# Shaping a minibinder against a Chitinophagia ribonuclease

The starting design was an 82-residue helical minibinder that lay against a loop and the following strand of its target, a ribonuclease from a Chitinophagia bacterium. The structures and binding effects described here were all predicted by computer, not measured.

Target sequence, possibly one domain of the protein: MAAAELAYLAGADRIEGTLFGNVVACAVILPEKFNDDIYLQIKDSKKLSFKKRSFLADYIKKNAIAYSIGVVSAQEIDKINILQASIKAMHLALYKVLENTKFNHIIVDGNYFKPIISNDDDIITYECIPKADNTYLNVAAASIVAKDYHDKEILELIENDKDLEKYDLRNNFGYATLKHREAIKMHGIHKLHRKTFATCRNYG

Starting binder: MSERFNLTRAEYREMLENDPEELEELFLDFFKEYGLPDALADPKQRRRYRRVFLRFLELAVDGKIPLDFEDLYPLIKRAIKR

The two are predicted to dock like this:
């Protein structure tokens, strides 16, 4: 009947632009209708405060039809490069969603992707849209969840490894701020830095 | 890799429409080139993988995905694992 013909649309995005730590991706399927107006606050993840992003990430996780997170380590990034690592992280997230939820098309933030295959051997089509998180609610939601996960993971790493205190990660969350770059010059890199990135390569 | 995998979208479209024998040879050559000929031993699985192969080619010639056989290989590997 009509429900059997419904096609879900997945949105995918990732946090990849740091010198340090994992690439984090998220895939999200959102409902057509929400029970409140909180979804209107889903916007560019980078412009949200930590607290507001955390609140919206929790809202998205509670109200999504499906979501999953995919993670690729700094060591793997160094092995396969950032472009391939970001695709791999998004694939991990999308394949986890496919375990329990069917979808037949993907909106991906950016310019490059690679196809995935469903459990029914259907090749799932996709569309790469630069700045898709400005236009597609599911991509914006994926960005928020990925950024929230990424930043909380950084804070947890700091709590568990004293050697990380010298890189100013509480303020920069792994991004290439002046203080982060100066710390690398003074102290060298940590094992979780991306050794093949230009800023890190000269000090490892 | 064989020149057979460096054709244009138009050439693959012509093959899809008019040359099932050449398509079958391309399919078999893909598995040979990527070191997977043993995967074709079971006729039921061979029909399944042929379906995936042909669908990839259809989507690629229609411009819905890039025409890049390096992208097909991981899809086939995942299908084999299942």
């Amino acid at each position: 009947m009509a429900a059997a013909e419904l096609a879900y649309l997945a949105g995918a995005d990732r946090i990849e632009g740091t010198l340090f730590g994992n690439v984090v991706a998220c895939a999200v399927i959102l409902p057509e209708k929400f029970n409140d107006d909180i979804y209107l606050q889903i916007k560019d993840s980078k412009k949200l405060s930590f607290k507001k992003r955390s609140f919206l990430a929790d809202y998205i996780k509670k109200n999504a039809i499906a979501y999953s997170i995919g993670v690729v380590s700094a060591q793997e990034i160094d092995k396969i490069n950032i472009l391939q690592a970001s695709i791999k992280a998004m694939h991990l997230a999308l394949y986890k969603v496919l375990e329990n939820t069917k979808f037949n098309h993907i909106i991906v933030d950016g310019n490059y992707f690679k196809p995935i295959i469903s459990n029914d051997d259907d090749i799932i089509t996709y569309e790469c849209i630069p700045k898709a998180d400005n236009t597609y609610l599911n991509v914006a939601a994926a960005s928020i969840v990925a950024k929230d996960y990424h930043d909380k993971e950084i804070l947890e790493l700091i709590e568990n490894d004293k050697d990380l205190e010298k890189y100013d990660l509480r303020n920069n969350f792994g991004y290439a701020t002046l203080k982060h770059r100066e710390a690398i010059k003074m102290h060298g890199i940590h094992k979780l830095h991306r050794k093949t990135f230009a800023t890190c390569r000269n000090y490892g | 890799m064989s020149e057979r995998f460096n054709l244009t979208r138009a050439e693959y479209r012509e093959m899809l429409e008019n040359d099932p024998e050449e398509l079958e040879e391309l399919f078999l050559d893909f598995f040979k080139e990527y070191g997977l000929p043993d995967a074709l031993a079971d006729p039921k699985q061979r029909r399944r993988y042929r379906r995936v192969f042909l669908r990839f080619l259809e989507l690629a010639v229609d411009g819905k995905i890039p025409l890049d056989f390096e992208d097909l290989y991981p899809l086939i590997k995942r299908a084999i694992k299942r």

Binder helices 4 and 5 met the target loop running from K114 to I124, where the nonpolar P115, I116, I117 and I123 lay near the acidic D121. The binder loop between those helices reached the target strand at T125 and Y126, and helix 5 also touched Y95, on a target helix. Every residue numbered above 82 belongs to the target.

Each candidate was made from, and compared with, the best design so far, called the incumbent.

## Helices 4 and 5 against the target loop

The first candidate, R55H/L59M, changed two helix 4 residues that packed on the target's I123, with L59 also reaching T125. Computed binding fell sharply, and the model could not place the binder with confidence. The long stem of arginine and the branched tip of leucine may suit I123 better than a short ring and a flexible chain, but no reliable contacts were available to check this.

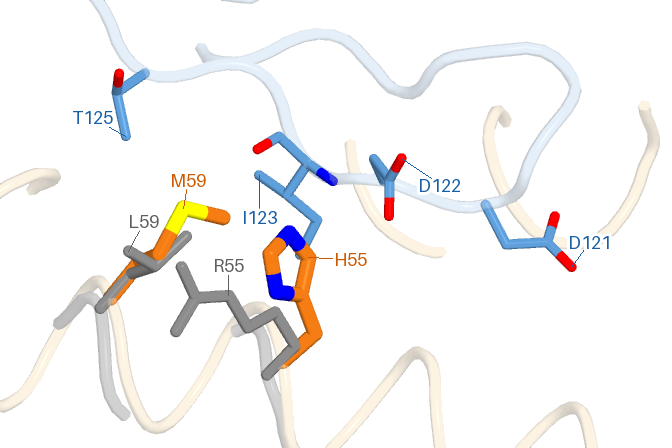
R55H/L59M laid onto the earlier design's pose near target D121, D122, I123 and T125, with old side chains gray, new ones orange and target residues blue. Dashes in these pictures mark polar contacts in a single prediction; the text follows the consensus of the predictions, so the two can differ.

In R48Q/L75F, the original arginine had formed a salt bridge with the target's D121, and the leucine had nestled among P115, I116, I117 and I123. This candidate scored far below the incumbent and had no trustworthy pose. Glutamine lacks the charge and phenylalanine may crowd the leucine's site, so either could have been responsible.

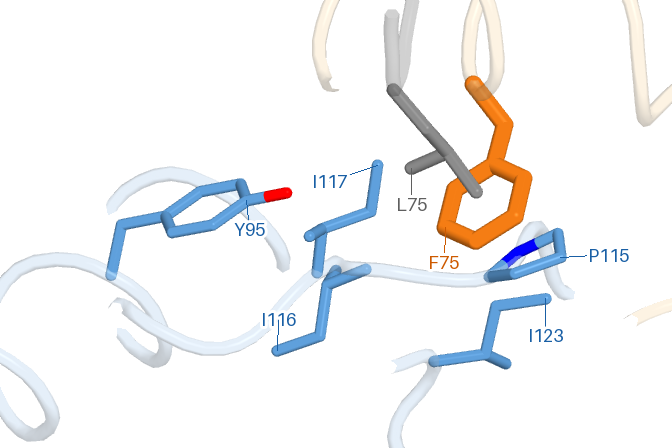
L75F with target Y95, P115, I116, I117 and I123.

F56I/R78Y replaced a ring that rested on the target's I123 and an arginine that lay along Y95 and I117. By the model, it was much less likely to bind. Its placement was again uncertain, leaving no contacts to explain the loss.

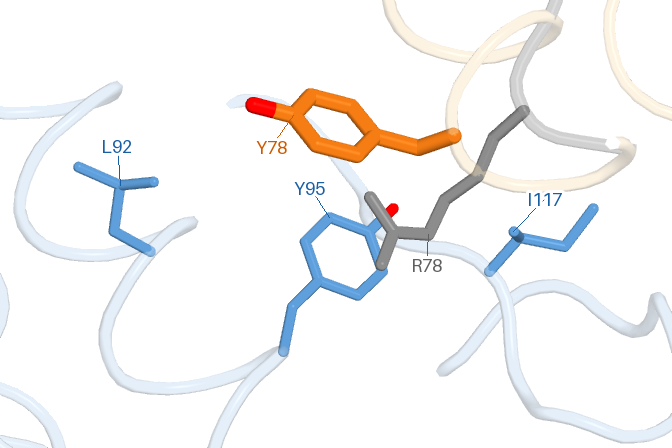
R78Y beside target L92, Y95 and I117.

R48L/K64E edited the binder's salt-bridge partner for D121 and a loop lysine that only grazed T125 and Y126. Computed binding dropped steeply. L48 still packed on D121 but could not pair with its charge, while E64 stayed marginal. Binder V52 also lost D121, and I65 lost Y126. The missing salt bridge was a plausible cause, although both edits made the binder more negative near an acidic loop.

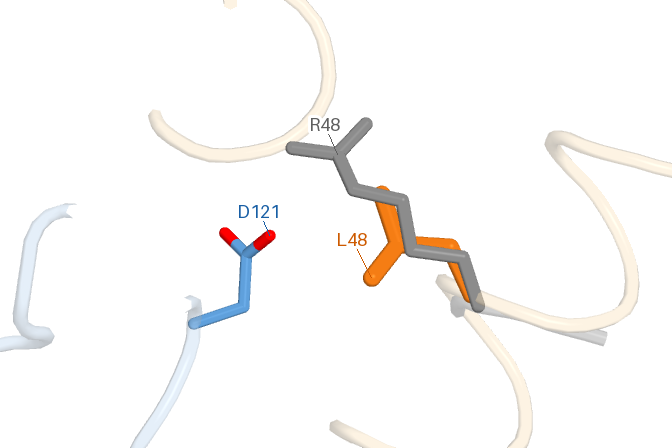
R48L next to target D121.

Next came L59E/L75M, at the leucine touching target I123 and T125 and the leucine among P115, I116, I117 and I123. It scored far below the incumbent, and the binder shifted. E59 kept only I123, and M75 moved to K114 and P115. Binder R51 gained a salt bridge with D121 and F56 reached P115, but I65 and D71 lost their contacts. A charge beside I123 and a looser fit at position 75 may both have unsettled the nonpolar center.

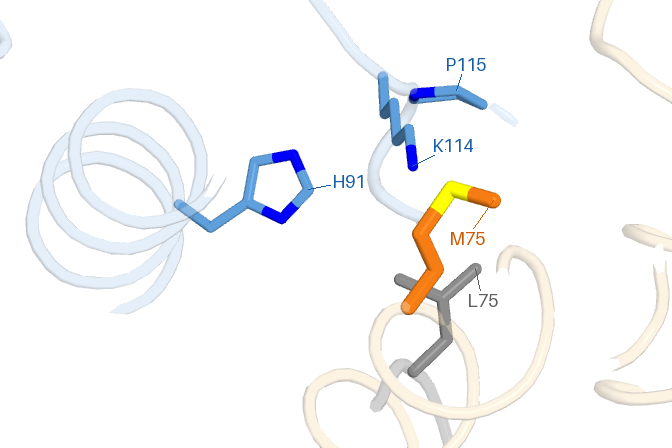
L75M with target H91, K114 and P115, the old binder laid onto the new pose.

## Helix 2 and the C-terminal tip

E25A/K32E changed two helix 2 residues that had no lasting contact with the target. Computed binding was essentially unchanged, and the starting design remained the incumbent. The replacements made no steady contact either, which probably explains why the charge changes mattered so little.

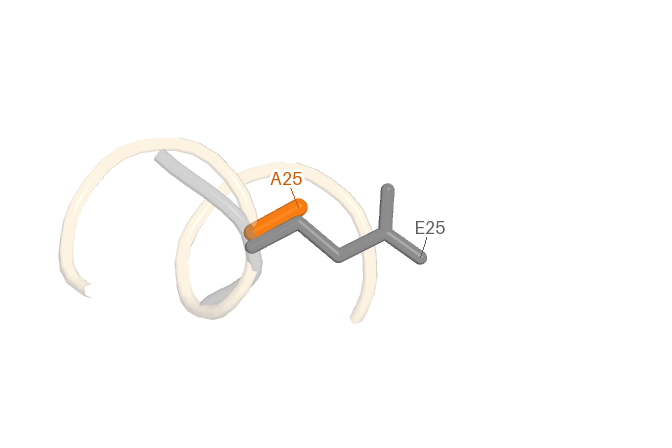
E25A, with no target residue near enough to draw.

A79H/R82Y altered an alanine that brushed the target's D121 and the binder's terminal arginine, which hydrogen-bonded to the backbone of S118 and N119, packed on N119 and paired with D121. The candidate scored below the incumbent. H79 gained packing on I117, but binder R78 lost it, and Y82 found no steady partner. Giving up the arginine's polar contacts may have outweighed anything the histidine added.

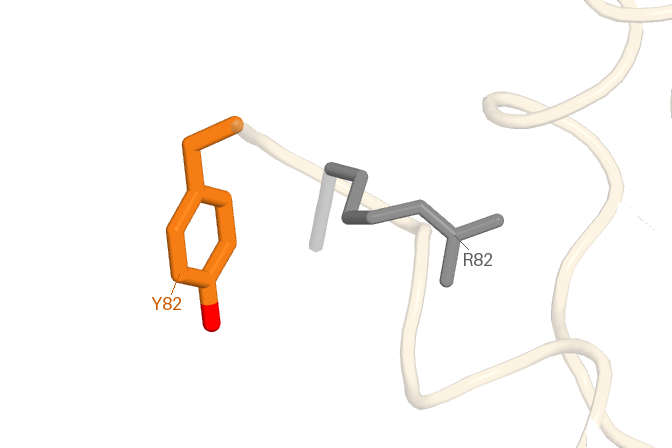
R82Y, with the old binder laid onto the new pose and no target residue close enough to show.

## The connecting loop and its flanking helices

I65L/P74L changed a loop isoleucine that packed on the target's Y126 and a helix 5 proline with no steady target contact. Computed binding went up, and this candidate became the incumbent, carrying both edits forward. L65 now packed on T125 as well as Y126. L74 only skimmed K114, and binder D71 stopped packing on that lysine. Leucine branches farther from the backbone than isoleucine, which may have helped it cover the strand. Removing a proline may also have steadied helix 5, so the credit could not be assigned to one edit.

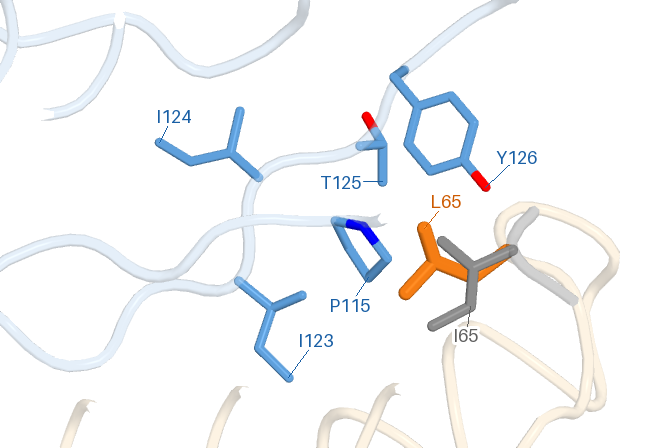
I65L with target P115, I123, I124, T125 and Y126.

R48Y/R78W put aromatic rings in place of the arginine paired with target D121 and the arginine lying on Y95 and I117. The model rated it far less likely to bind. Y48 hydrogen-bonded to D121, R51 took over the salt bridge and L74 packed on K114, but W78 held only Y95 and V52 lost D121. Neutral rings apparently could not replace these long, flexible, charged side chains, even with a substitute salt bridge.

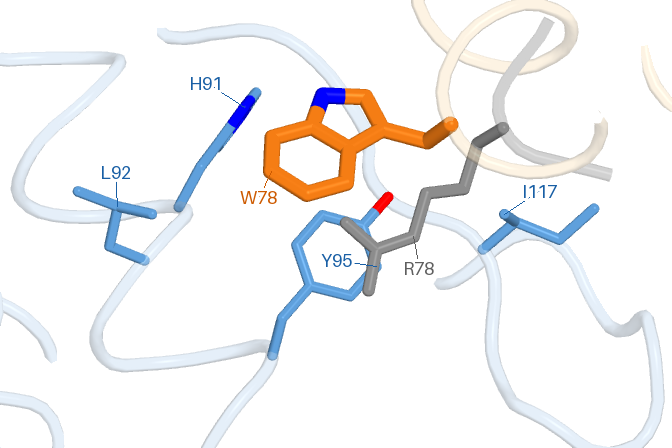
R78W among target H91, L92, Y95 and I117.

V52T/R82N edited a valine packed on the target's I117 and D121, along with the terminal arginine, which in this incumbent only brushed N119. Computed binding went down. N82 hydrogen-bonded to N119 and packed on it, but T52 traded its partners for I123, which binder F56 no longer touched. Threonine resembles valine in shape, yet its hydroxyl may be a poor neighbor for I117.

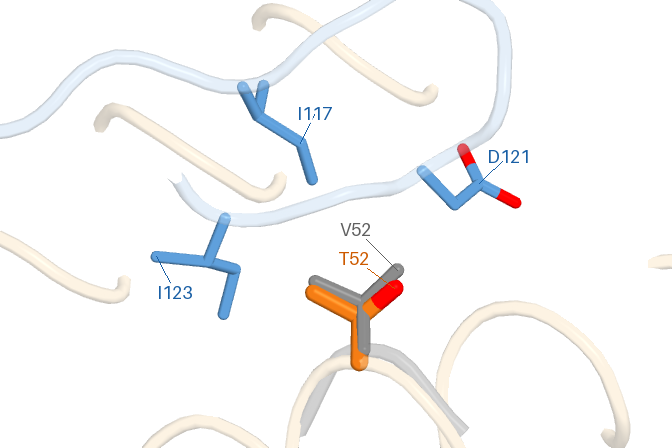
V52T near target I117, D121 and I123.

In P66F/R78Y, the proline had rested on target Y126 and the arginine on Y95 and I117. The result scored far below the incumbent. F66 packed on Y112 and Y126 and made a backbone hydrogen bond to Y126, while Y78 kept both of the arginine's partners. Binder L65 exchanged T125 for P115, and D71 regained K114. These contacts did not explain the drop, though losing the proline's rigidity or the arginine's charge might.

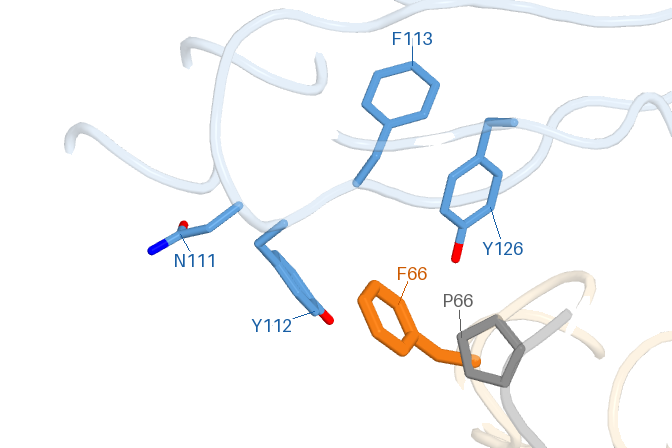
P66F with target N111, Y112, F113 and Y126.

R55W/R78K replaced the arginine on the target's I123 and the one across Y95 and I117. Computed binding plunged, and no dependable pose emerged. Lysine kept the charge at position 78, hinting that arginine's length and flat guanidinium group mattered too, but the bulky tryptophan at 55 could equally have caused the fall.

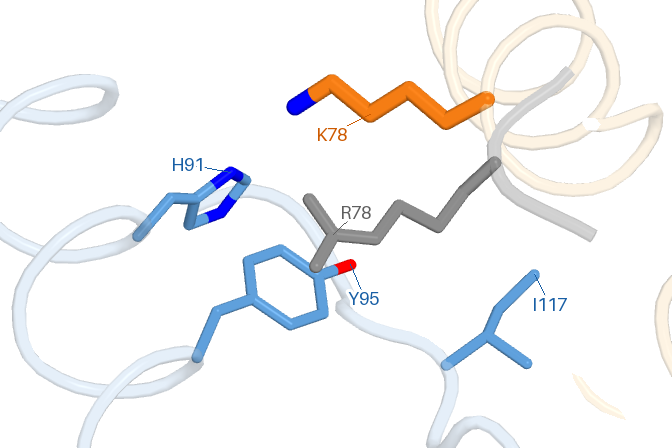
R78K beside target H91, Y95 and I117.

V52A/L65G trimmed the binder's side chains that touched I117 and D121 in the target loop and T125 and Y126 on the strand. By the model, binding became much less likely. The pose shifted, with A52 on I123 and G65 scarcely reaching Y126, and both L59 and P66 came off the target. New contacts from R48 to the D120 backbone, R51 to D122 and F56 to P115 did not compensate. Removing nonpolar bulk, and loosening the loop with glycine, probably cost the binder its hold on the strand.

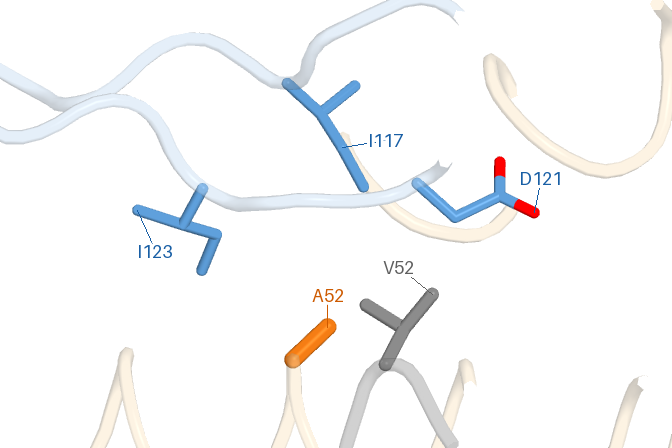
V52A with target I117, D121 and I123.

## Helix 5 and the surrounding surface

E25A/A79V combined an edit away from the interface with one at the alanine that grazed the target's D121. It scored above the incumbent and replaced it, so both edits were kept. V79 packed on I117, while A25 still had no steady contact. Because E25A had belonged to a neutral pair earlier, the valine was the likelier source of the gain, presumably by filling space beside I117 with a compact nonpolar group.

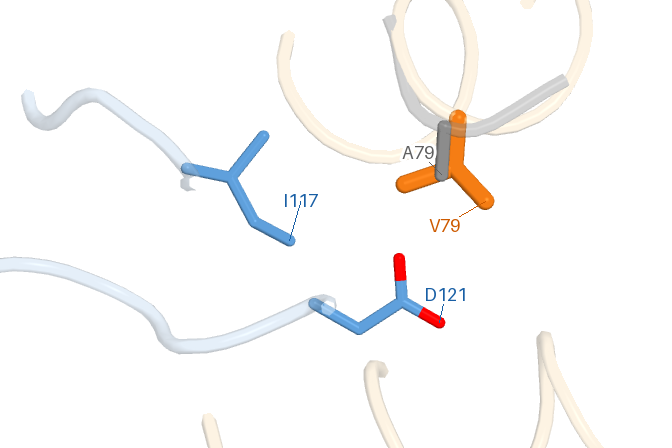
A79V beside target I117 and D121.

M1R/E70D changed the binder's first residue and a helix 5 glutamate, neither in steady contact with the target. Computed binding held level, and the incumbent stayed. The new residues also remained clear of the interface.

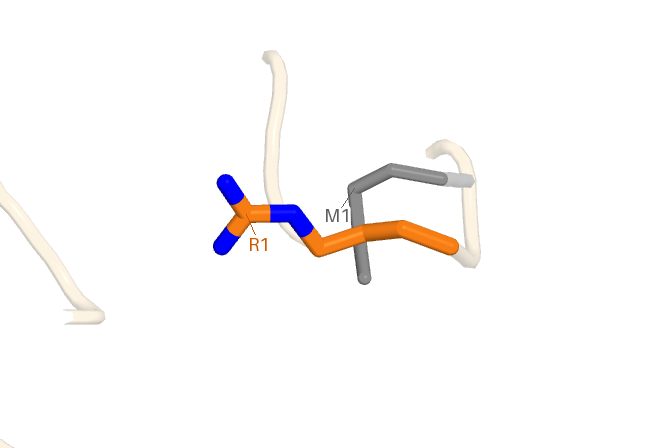
M1R, with no target residue close enough to draw.

E70D/L72A shortened two helix 5 side chains that lacked lasting target contacts. This candidate scored about even with the incumbent and was not adopted. Neither replacement engaged the target. Binder F56 lost its packing on I123, suggesting that this particular contact could lapse at little predicted cost.

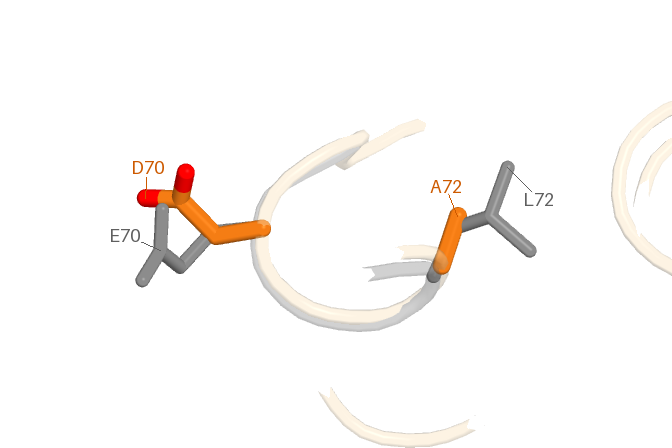
E70D/L72A, with no target residue within drawing range.

L59A/D71E edited the leucine on target I123 and T125 and an aspartate that, in this incumbent, packed on K114 and P115 and formed a salt bridge with K114. Computed binding went down sharply. E71 kept the salt bridge but lost P115, and A59 made no steady contact. Binder R55 left I123 for the D121 backbone and a salt bridge with D122, L65 moved from T125 to I123, and R78 lost I117. The gap left by the leucine may have driven this rearrangement, though the longer acid could have contributed.

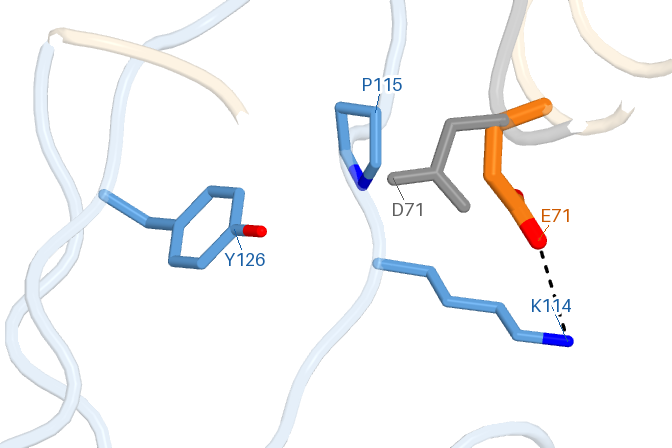
D71E with target K114, P115 and Y126.

L75A/V79Q replaced the leucine among target P115, I116, I117 and I123 and the valine on I117. It scored far below the incumbent. A75 reached only I117, while Q79 kept I117 and added hydrogen bonds to the S118 backbone and D121. Binder V52 moved from I117 to I123, R55 lost I123 and R78 lost I117. Extra hydrogen bonds at the edge apparently could not make up for a hollow at the nonpolar center.

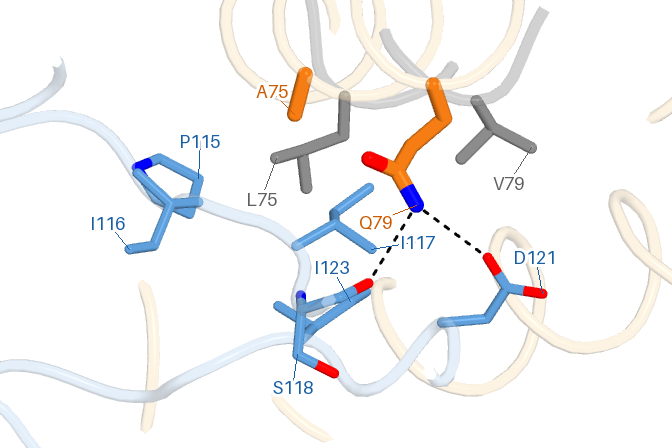
L75A/V79Q with target P115, I116, I117, S118, D121 and I123.

## The interface as a whole

The best design carried E25A/I65L/P74L/A79V. It scored far above the start, and its interface was predicted with confidence.

Final binder: MSERFNLTRAEYREMLENDPEELEALFLDFFKEYGLPDALADPKQRRRYRRVFLRFLELAVDGKLPLDFEDLYLLIKRVIKR

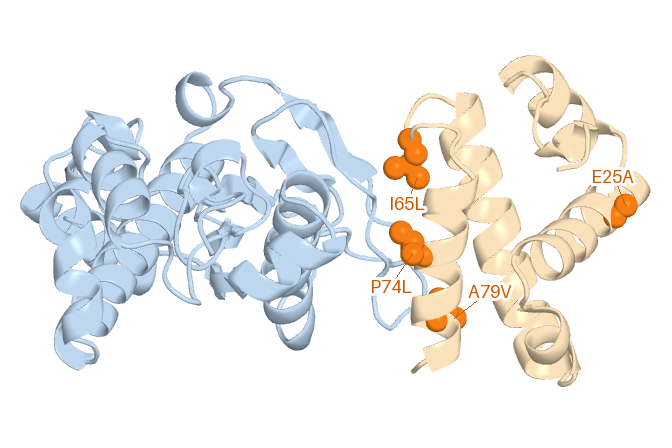
The final complex, with the target pale blue, the binder pale orange and side chains that differ from the start as orange spheres.

Since edits came in pairs, the preference at any single position remains an inference. The predictions favored close-fitting aliphatic side chains over the target's nonpolar patch: leucine at binder position 75 among P115, I116, I117 and I123, valines at 52 and 79 against I117, and leucine at 59 on I123 and T125. Leucine at 65 and proline at 66 extended that cover to Y126, with leucine in place of proline at 74 in helix 5.

Around the patch, the model favored binder arginines at 48 and 82 for the target's D121, with R82 also meeting the S118 and N119 backbone, and aspartate at 71 opposite K114. Arginines at 55 and 78 supplied packing, on I123 and on Y95 and I117 respectively. Binder positions 1, 25, 32, 70 and 72 tolerated the changes tried.

The predictions argued against shrinking the central leucines or changing their shape, putting polar groups at 52 or 59, and swapping the interface arginines for aromatic, aliphatic or shorter side chains. They favored filling small gaps beside the existing nonpolar contacts while leaving the charged rim intact.